Mutating a nanobody against an ArsR family regulator

The target is a DNA-binding transcriptional regulator of the ArsR family, from Thermomonosporaceae.

Target sequence: MPDQATGGPREAAQLGCGAAVEPPSEKLREFLKGLASEQRQQMLELFAGGVELTVGTVAERLGIGQSNASQQLALLRRGGLLTSRKDGKQVRYRVDTLAVERSLTELQNYLRTCCPPSDTGDG

Starting nanobody (the binder, numbered sequentially along its chain): QVQLQESGGGSVQPGGSLTLSCAASGYTRSIWAMGWFRQAPGKENEGVAAIYIITGKTTYADSVKGRFTISRDNAKDTVYLRMNSLKPEDTAIYYCASKAVTSMDGGEERYWGQGTQVTVSS

In silico complex, binder last:
């Protein structure tokens, strides 16, 4: 391939998959990182139904150490999958439904714009 | 509500093997751990083995490590306790137990079976 002049592929790469697509936000990137672990996916199952759980309860129900549970819960919180609140001396976690909805919407919009269906046939 | 039904108890000679089963029914989706306890005459109730449903991790009492194996059939909501190299000291009533979530606030309850007798004697 000959060396491109300026402006062509660099412009397209800055905008994503060849359309005027904004890159994934840092929040969306952290959301995907939070989900990218079998252990954290298993941990999320405990929060079904909107329950609020402490680190100790999460550790107990998964059969894992408290330090490990604390670390993994923090990663889920950083990704916007969980939110936490202090309740006396305890930290309680729950699904952050609004943040999850925003991340899923952003991801869907990104993929649709970046990689749209190619069935706009001329037929 | 969760109901537990044990089976598989009986009498064996020392060195023998026996497999206990515990079938769960009812709201089994709420169960997060299942396991076995035992009580010998004149002794306190002792945890024997447990399995964590989501992770599959297992725990054992020191007295049974290497001889007993707990496993689960996920499709059947059934746990098994395979007991090998049985000793007279293993003679006890064995109880299946489960822990389950009972409320949106994270309340929990332990459920028990009726128990099954295991007797190891010459």
């Amino acid at each position: 391939m000959p060396d491109q002049a300026t402006g062509g592929p660099r412009e397209a790469a800055q905008l994503g998959c060849g359309a005027a697509v904004e890159p994934p936000s840092e929040k969306l990137r952290e959301f995907l990182k939070g989900l990218a672990s079998e252990q954290r996916q298993q941990m999320l199952e405990l929060f079904a139904g909107g329950v609020e759980l402490t680190v100790g309860t999460v550790a107990e129900r998964l059969g894992i150490g408290q330090s490990n549970a604390s670390q993994q819960l923090a990663l889920l919180r950083r990704g916007g999958l969980l939110t936490s609140r202090k309740d006396g001396k305890q930290v309680r976690y729950r699904v952050d439904t609004l943040a999850v909805e925003r991340s899923l919407t952003e991801l869907q919009n990104y993929l649709r714009t970046c990689c749209p269906p190619s069935d706009t046939g001329d037929g | 509500q969760v109901q537990l039904q044990e089976s598989g108890g009986g009498s064996v000679q020392p060195g023998g093997s026996l497999t206990l089963s515990c079938a769960a029914s009812g709201y089994t989706r709420s169960i997060w751990a299942m396991g076995w306890f035992r009580q010998a005459p004149g002794k306190e109730n002792e945890g024997v083995a447990a399995i964590y449903i989501i992770t599959g991790k297992t725990t054992y009492a020191d007295s049974v490590k290497g001889r007993f194996t707990i496993s689960r059939d996920n499709a059947k909501d059934t746990v098994y306790l395979r007991m090998n190299s049985l000793k007279p000291e293993d003679t006890a009533i064995y109880y299946c137990a489960s822990k389950a979530v009972t409320s949106m606030d994270g309340g929990e309850e332990r459920y028990w079976g009726q128990g099954t007798q295991v007797t190891v004697s010459s």

Nothing here was tested in a lab: all structures and effects on binding are a model's predictions.

Q: What does K99H, in the binder's CDR3, do?

A: The mutant is far less likely to bind, by the model. K99 forms a salt bridge with target E60, which a shorter, mostly neutral histidine probably cannot replace. No reliable pose emerges, so the starting design remains the current lead.

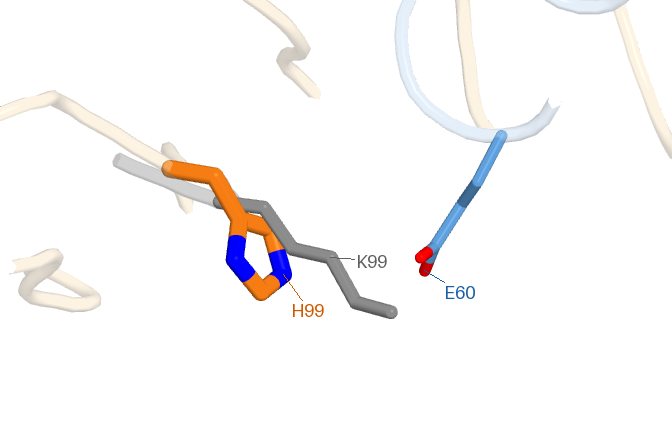
Binder K99H near target E60, with the old side chain gray, the new one orange and target residues blue. In every panel, a dashed line is a polar contact in that particular model; the description keeps to bonds found in a majority of the models.

Q: How about K57Y+D105R, in CDR2 and CDR3?

A: Binding becomes far less likely, and the model cannot place the binder confidently. In the current lead, K57 rests against target G63, while D105 has no stable partner. Either the bulky ring or the reversed charge could be responsible.

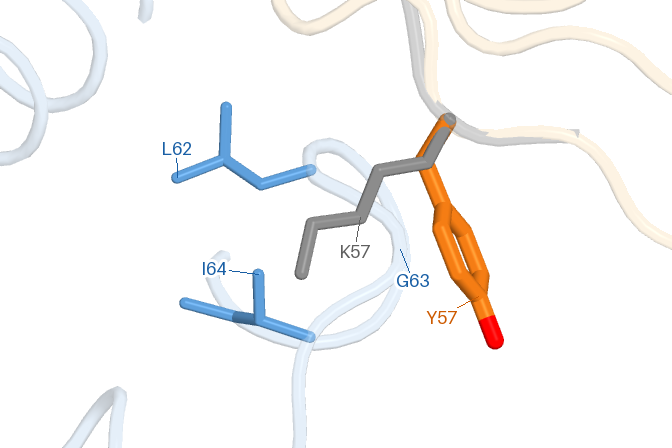
K57Y by target L62, G63 and I64, with the mutant overlaid on the earlier pose.

Q: What happens with E108D in CDR3?

A: By the model, this mutant is more likely to bind, and it becomes the current lead. Both acids pair with target R61 while sitting near the like charge of target E60. The gains come elsewhere: binder Y52 meets target R61, and binder M104 and D105 form backbone hydrogen bonds with target E52 and R92, respectively. The shorter side chain may let the loop settle closer.

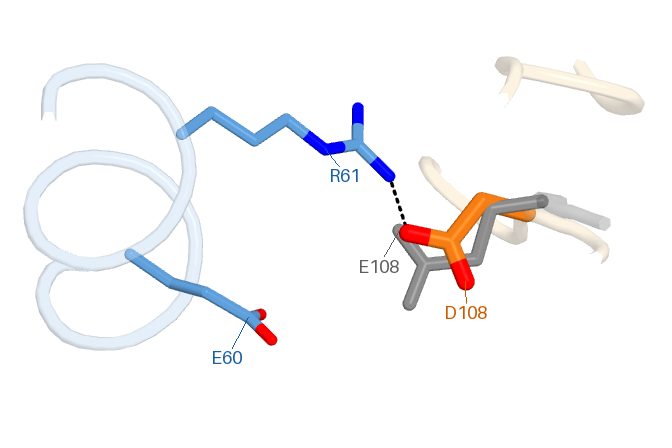
E108D beside target E60 and R61.

Q: And G107Q+D108L, side by side in CDR3?

A: The model finds binding far less likely, with no dependable pose. Leucine cannot keep D108's salt bridge to target R61, and glutamine adds bulk where G107 only grazes that arginine. Either could be costly.

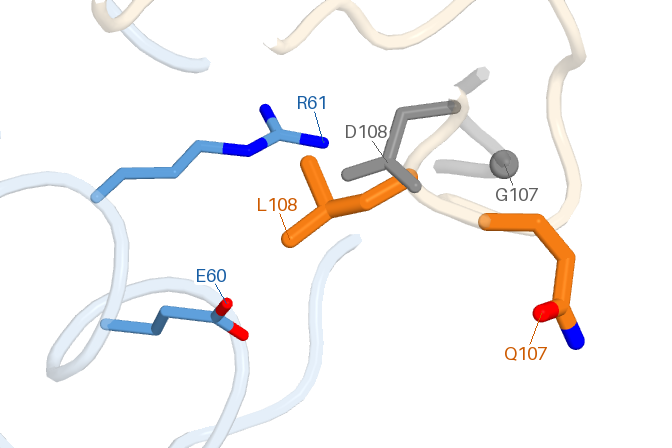
G107Q+D108L near target E60 and R61.

Q: What comes of M104I in CDR3?

A: Predicted binding is about as likely as before, and the current lead stays. Methionine lies against target G49 and G50 and makes a backbone-to-backbone hydrogen bond with target E52. Isoleucine gives up that bond and lies against target G50 and V51, suggesting that this loop accepts either hydrophobic shape.

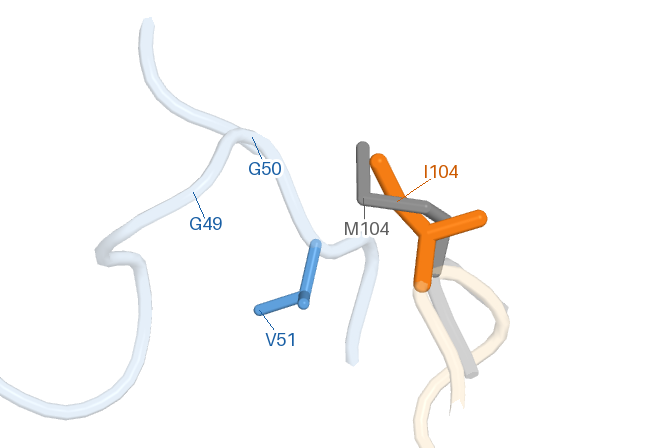
M104I against target G49, G50 and V51.

Q: How does K57R in CDR2 fare?

A: The model sees little difference, so the mutation is not kept. Both long, basic side chains lean on target G63 and hydrogen bond to its backbone. Binder Y52 slips off target R61, and binder M104 off target G49 and G50, at no evident cost.

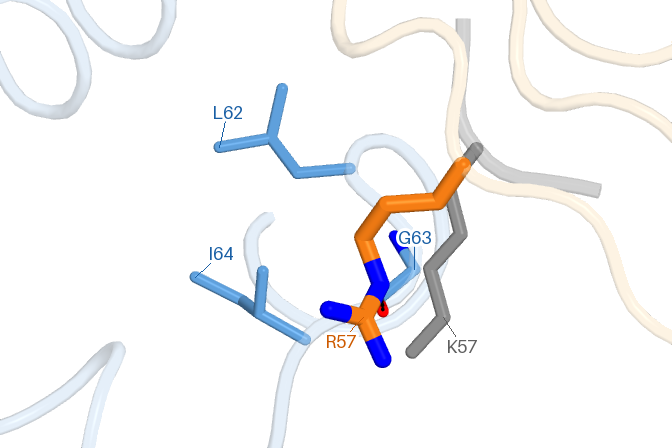
K57R beside target L62, G63 and I64.

Q: What about T55S+G106S, in CDR2 and CDR3?

A: This pair is less likely to bind, by the model. S55 keeps threonine's packing and hydrogen bond with target L62, but S106 loses glycine's backbone hydrogen bond to target R61. Binder Y52 and M104 also lose packing, although binder K99 regains its bridge to target E60. The contacts point toward position 106, without isolating it.

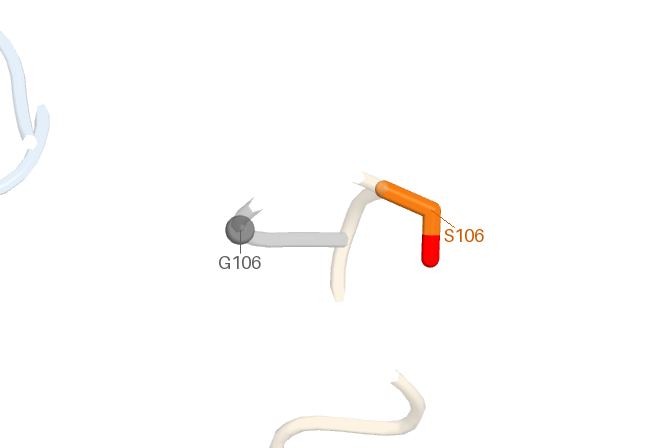
G106S, with the earlier binder overlaid on the new pose and no target residue near enough to draw.

Q: Where does S103F+G106D, both in CDR3, take the design?

A: Modelled binding becomes more likely, making this the current lead. D106 keeps the backbone hydrogen bond to target R61 and adds a salt bridge to target R92, plus hydrogen bonds to target T57 and the backbone of target T54. A short acid seems well suited to this cluster of donors and positive charge. F103 only brushes target A48 and V51.

Elsewhere, binder M104 loses its hold, while binder K99, V101 and D105 engage target E60, R61 and the E52 backbone, respectively. D106 is the likelier contributor, though the mutations arrive together.

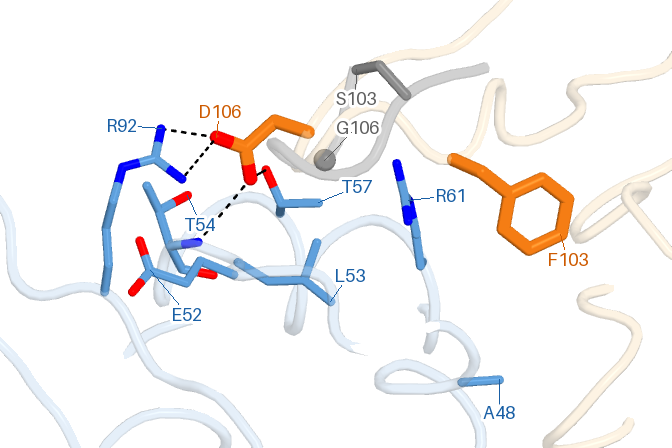
S103F+G106D among target A48, E52, L53, T54, T57, R61 and R92.

Q: What is the effect of R29P+D106G, in CDR1 and CDR3?

A: The predicted chance of binding falls. Glycine keeps only the backbone bond to target R61, giving up target T54, T57 and R92, and the recent gains at binder K99, V101 and D105 vanish. Position 29 has no lasting target contact either way, so losing the aspartate is the simpler explanation, though proline could also disturb CDR1.

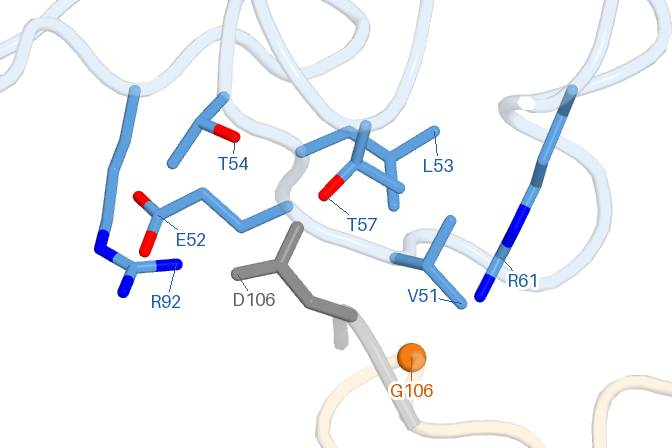
D106G near target V51, E52, L53, T54, T57, R61 and R92.

Q: How does Y52Q+D106N, in CDR2 and CDR3, compare?

A: It is far less likely to bind, and the model offers no trustworthy pose. Glutamine replaces a ring that lies across target R61, L62 and G63, while asparagine removes the charge that pairs with target R92. The effects cannot be separated.

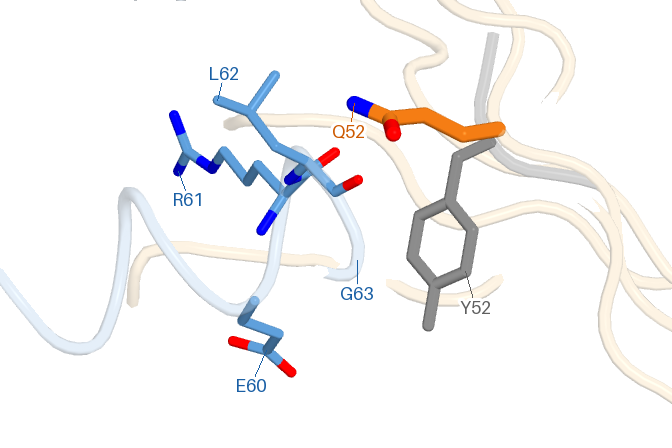
Y52Q by target E60, R61, L62 and G63, with the mutant overlaid on the earlier pose.

Q: And Y52K+F103S, in CDR2 and CDR3?

A: The model makes this mutant more likely to bind, and it takes over as the current lead. K52 trades tyrosine's broad packing for a hydrogen bond to the backbone of target E60, while still touching target L62. Lysine's long chain and terminal donor plausibly suit both jobs. S103, the starting residue again, only skims target V51.

Binder M104 now packs against target G50 and V51 and recovers its backbone bond to target E52, while binder K99, V101 and D105 lose their contacts. Neither mutation can claim the gain alone.

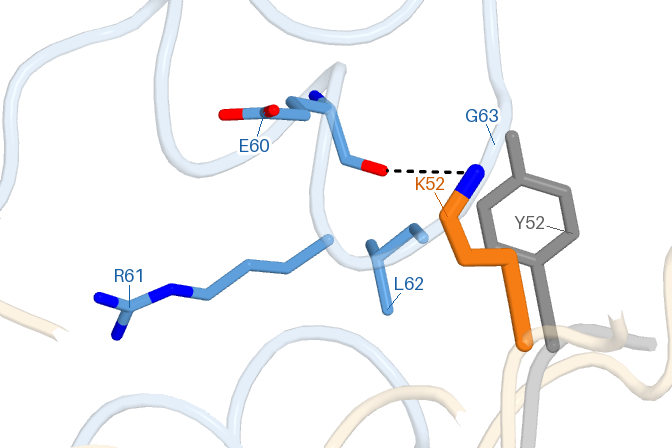
Y52K beside target E60, R61, L62 and G63.

Q: What does I54L+D106N, in CDR2 and CDR3, do?

A: Binding is far less likely, by the model. L54 preserves isoleucine's backbone bond to target Q42 and its packing on target Q42, E45, L46 and L62. N106, however, loses the aspartate's whole network and only grazes the target. Binder K57 also leaves target G63, and binder G107 loses its backbone bond to target R61. The missing charge is the natural suspect, but leucine may contribute.

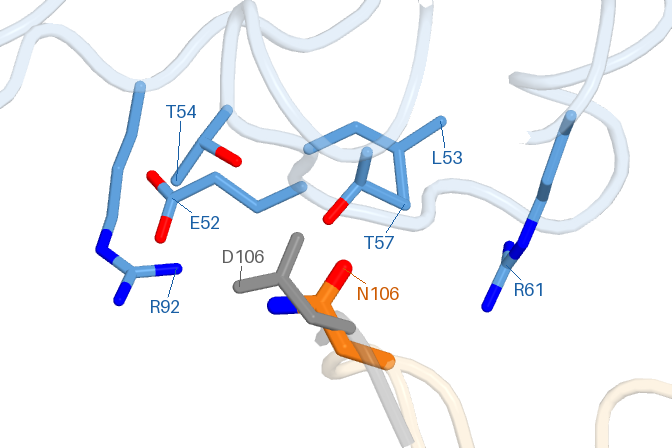
D106N among target E52, L53, T54, T57, R61 and R92.

Q: What happens with G107S in CDR3?

A: The model rates binding less likely. Glycine's backbone hydrogen bond to target R61 fades to a glancing contact, and neighboring binder D106 loses its bond to the backbone of target T54. The loop may need a backbone shape that glycine adopts most easily.

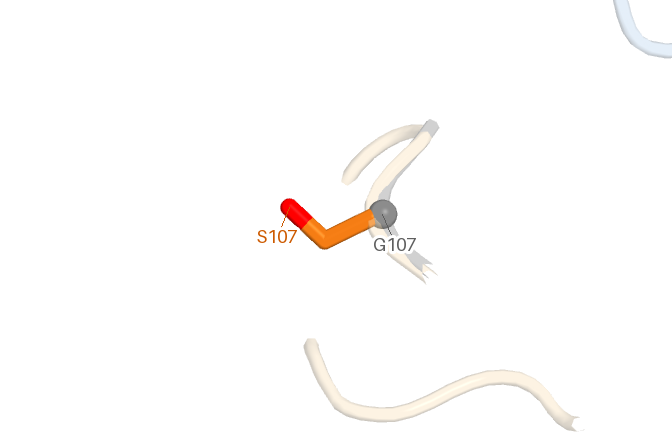
G107S, with no target residue close enough to draw.

Q: How about W32Q+V101D, in CDR1 and CDR3?

A: This mutant is far less likely to bind, and the model settles on no convincing pose. W32 spreads its ring over target E60 and R61, a surface glutamine probably cannot cover. V101 scarcely reaches target R61, but an acid there could be repelled by nearby target E60. Either mutation may be responsible.

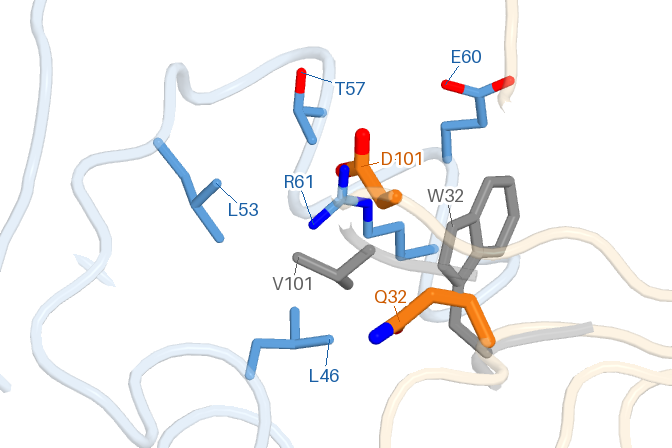
W32Q+V101D near target L46, L53, T57, E60 and R61, with the mutant overlaid on the earlier pose.

Q: What comes of G107P in CDR3?

A: The modelled likelihood of binding drops sharply, leaving no reliable pose. Proline restricts the backbone and lacks an amide hydrogen, so it plausibly disrupts the turn that bonds to target R61. Like serine, it hints that this spot needs glycine's freedom.

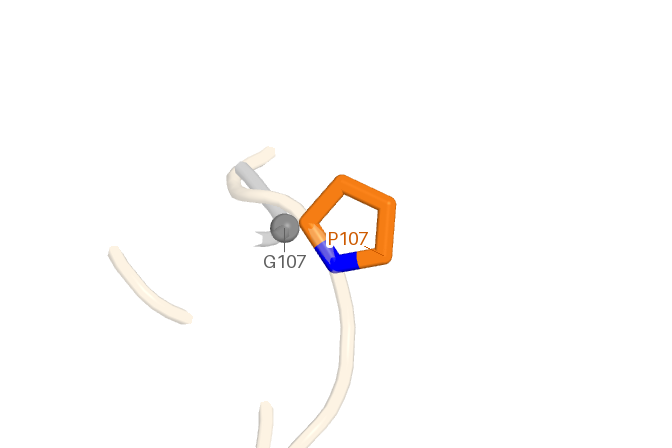
G107P, with no target residue within drawing range.

Q: How does I54M in CDR2 fare?

A: By the model, it is far less likely to bind. Methionine keeps the contacts with target Q42, L46 and L62 but loses target E45. Binder K52, K57 and M104 lose contacts with target E60, G63 and G50, respectively. Binder V101 gains target R61, and binder D105 bonds to the backbone of target E52, close to its like charge. Isoleucine's compact branching may seat CDR2 better, though these shifts do not fully explain so large a drop.

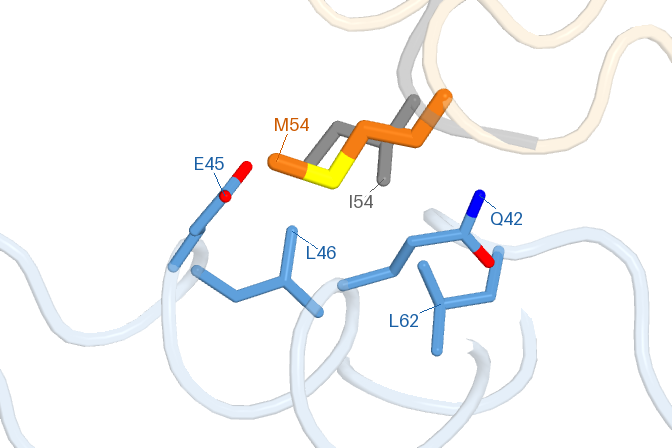
I54M against target Q42, E45, L46 and L62.

The best design overall carries Y52K+G106D+E108D. The model finds it far more likely to bind than the starting nanobody and is confident in its interface.

Final sequence: QVQLQESGGGSVQPGGSLTLSCAASGYTRSIWAMGWFRQAPGKENEGVAAIKIITGKTTYADSVKGRFTISRDNAKDTVYLRMNSLKPEDTAIYYCASKAVTSMDDGDERYWGQGTQVTVSS

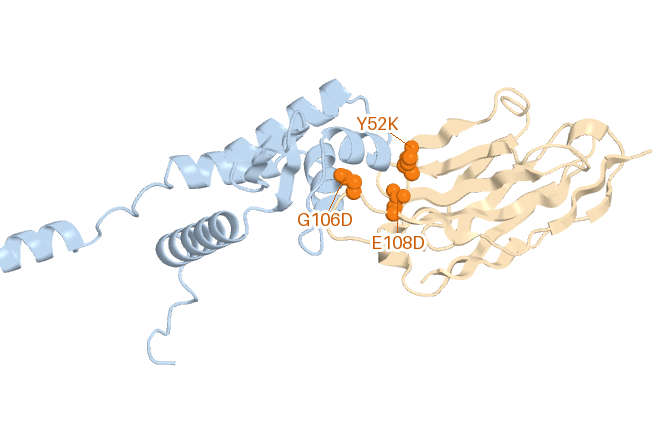
The final complex, with the target pale blue, the binder pale orange and side chains that differ from the start as orange spheres.

So what does this target want? The predictions favor a CDR3 with short acids around a glycine: binder D106 reaching target T54, T57 and R92, binder D108 pairing with target R61, and binder G107 bonding to that arginine through its backbone. Binder position 104 accepts methionine or isoleucine against the target loop around G50.

On the target's helical surface, they favor binder W32 over target E60 and R61, and binder I54 against target Q42, E45, L46 and L62. Around these, binder K52 and T55 donate hydrogen bonds to the backbone of target E60 and L62, and lysine or arginine at binder position 57 sits against target G63.

The predictions argue against replacing binder G107, methionine at binder position 54 and histidine at binder position 99, although K99 has no steady contact in the final design. They also discourage neutralizing binder D106 or D108 and shrinking binder W32, though that evidence comes only from paired mutations.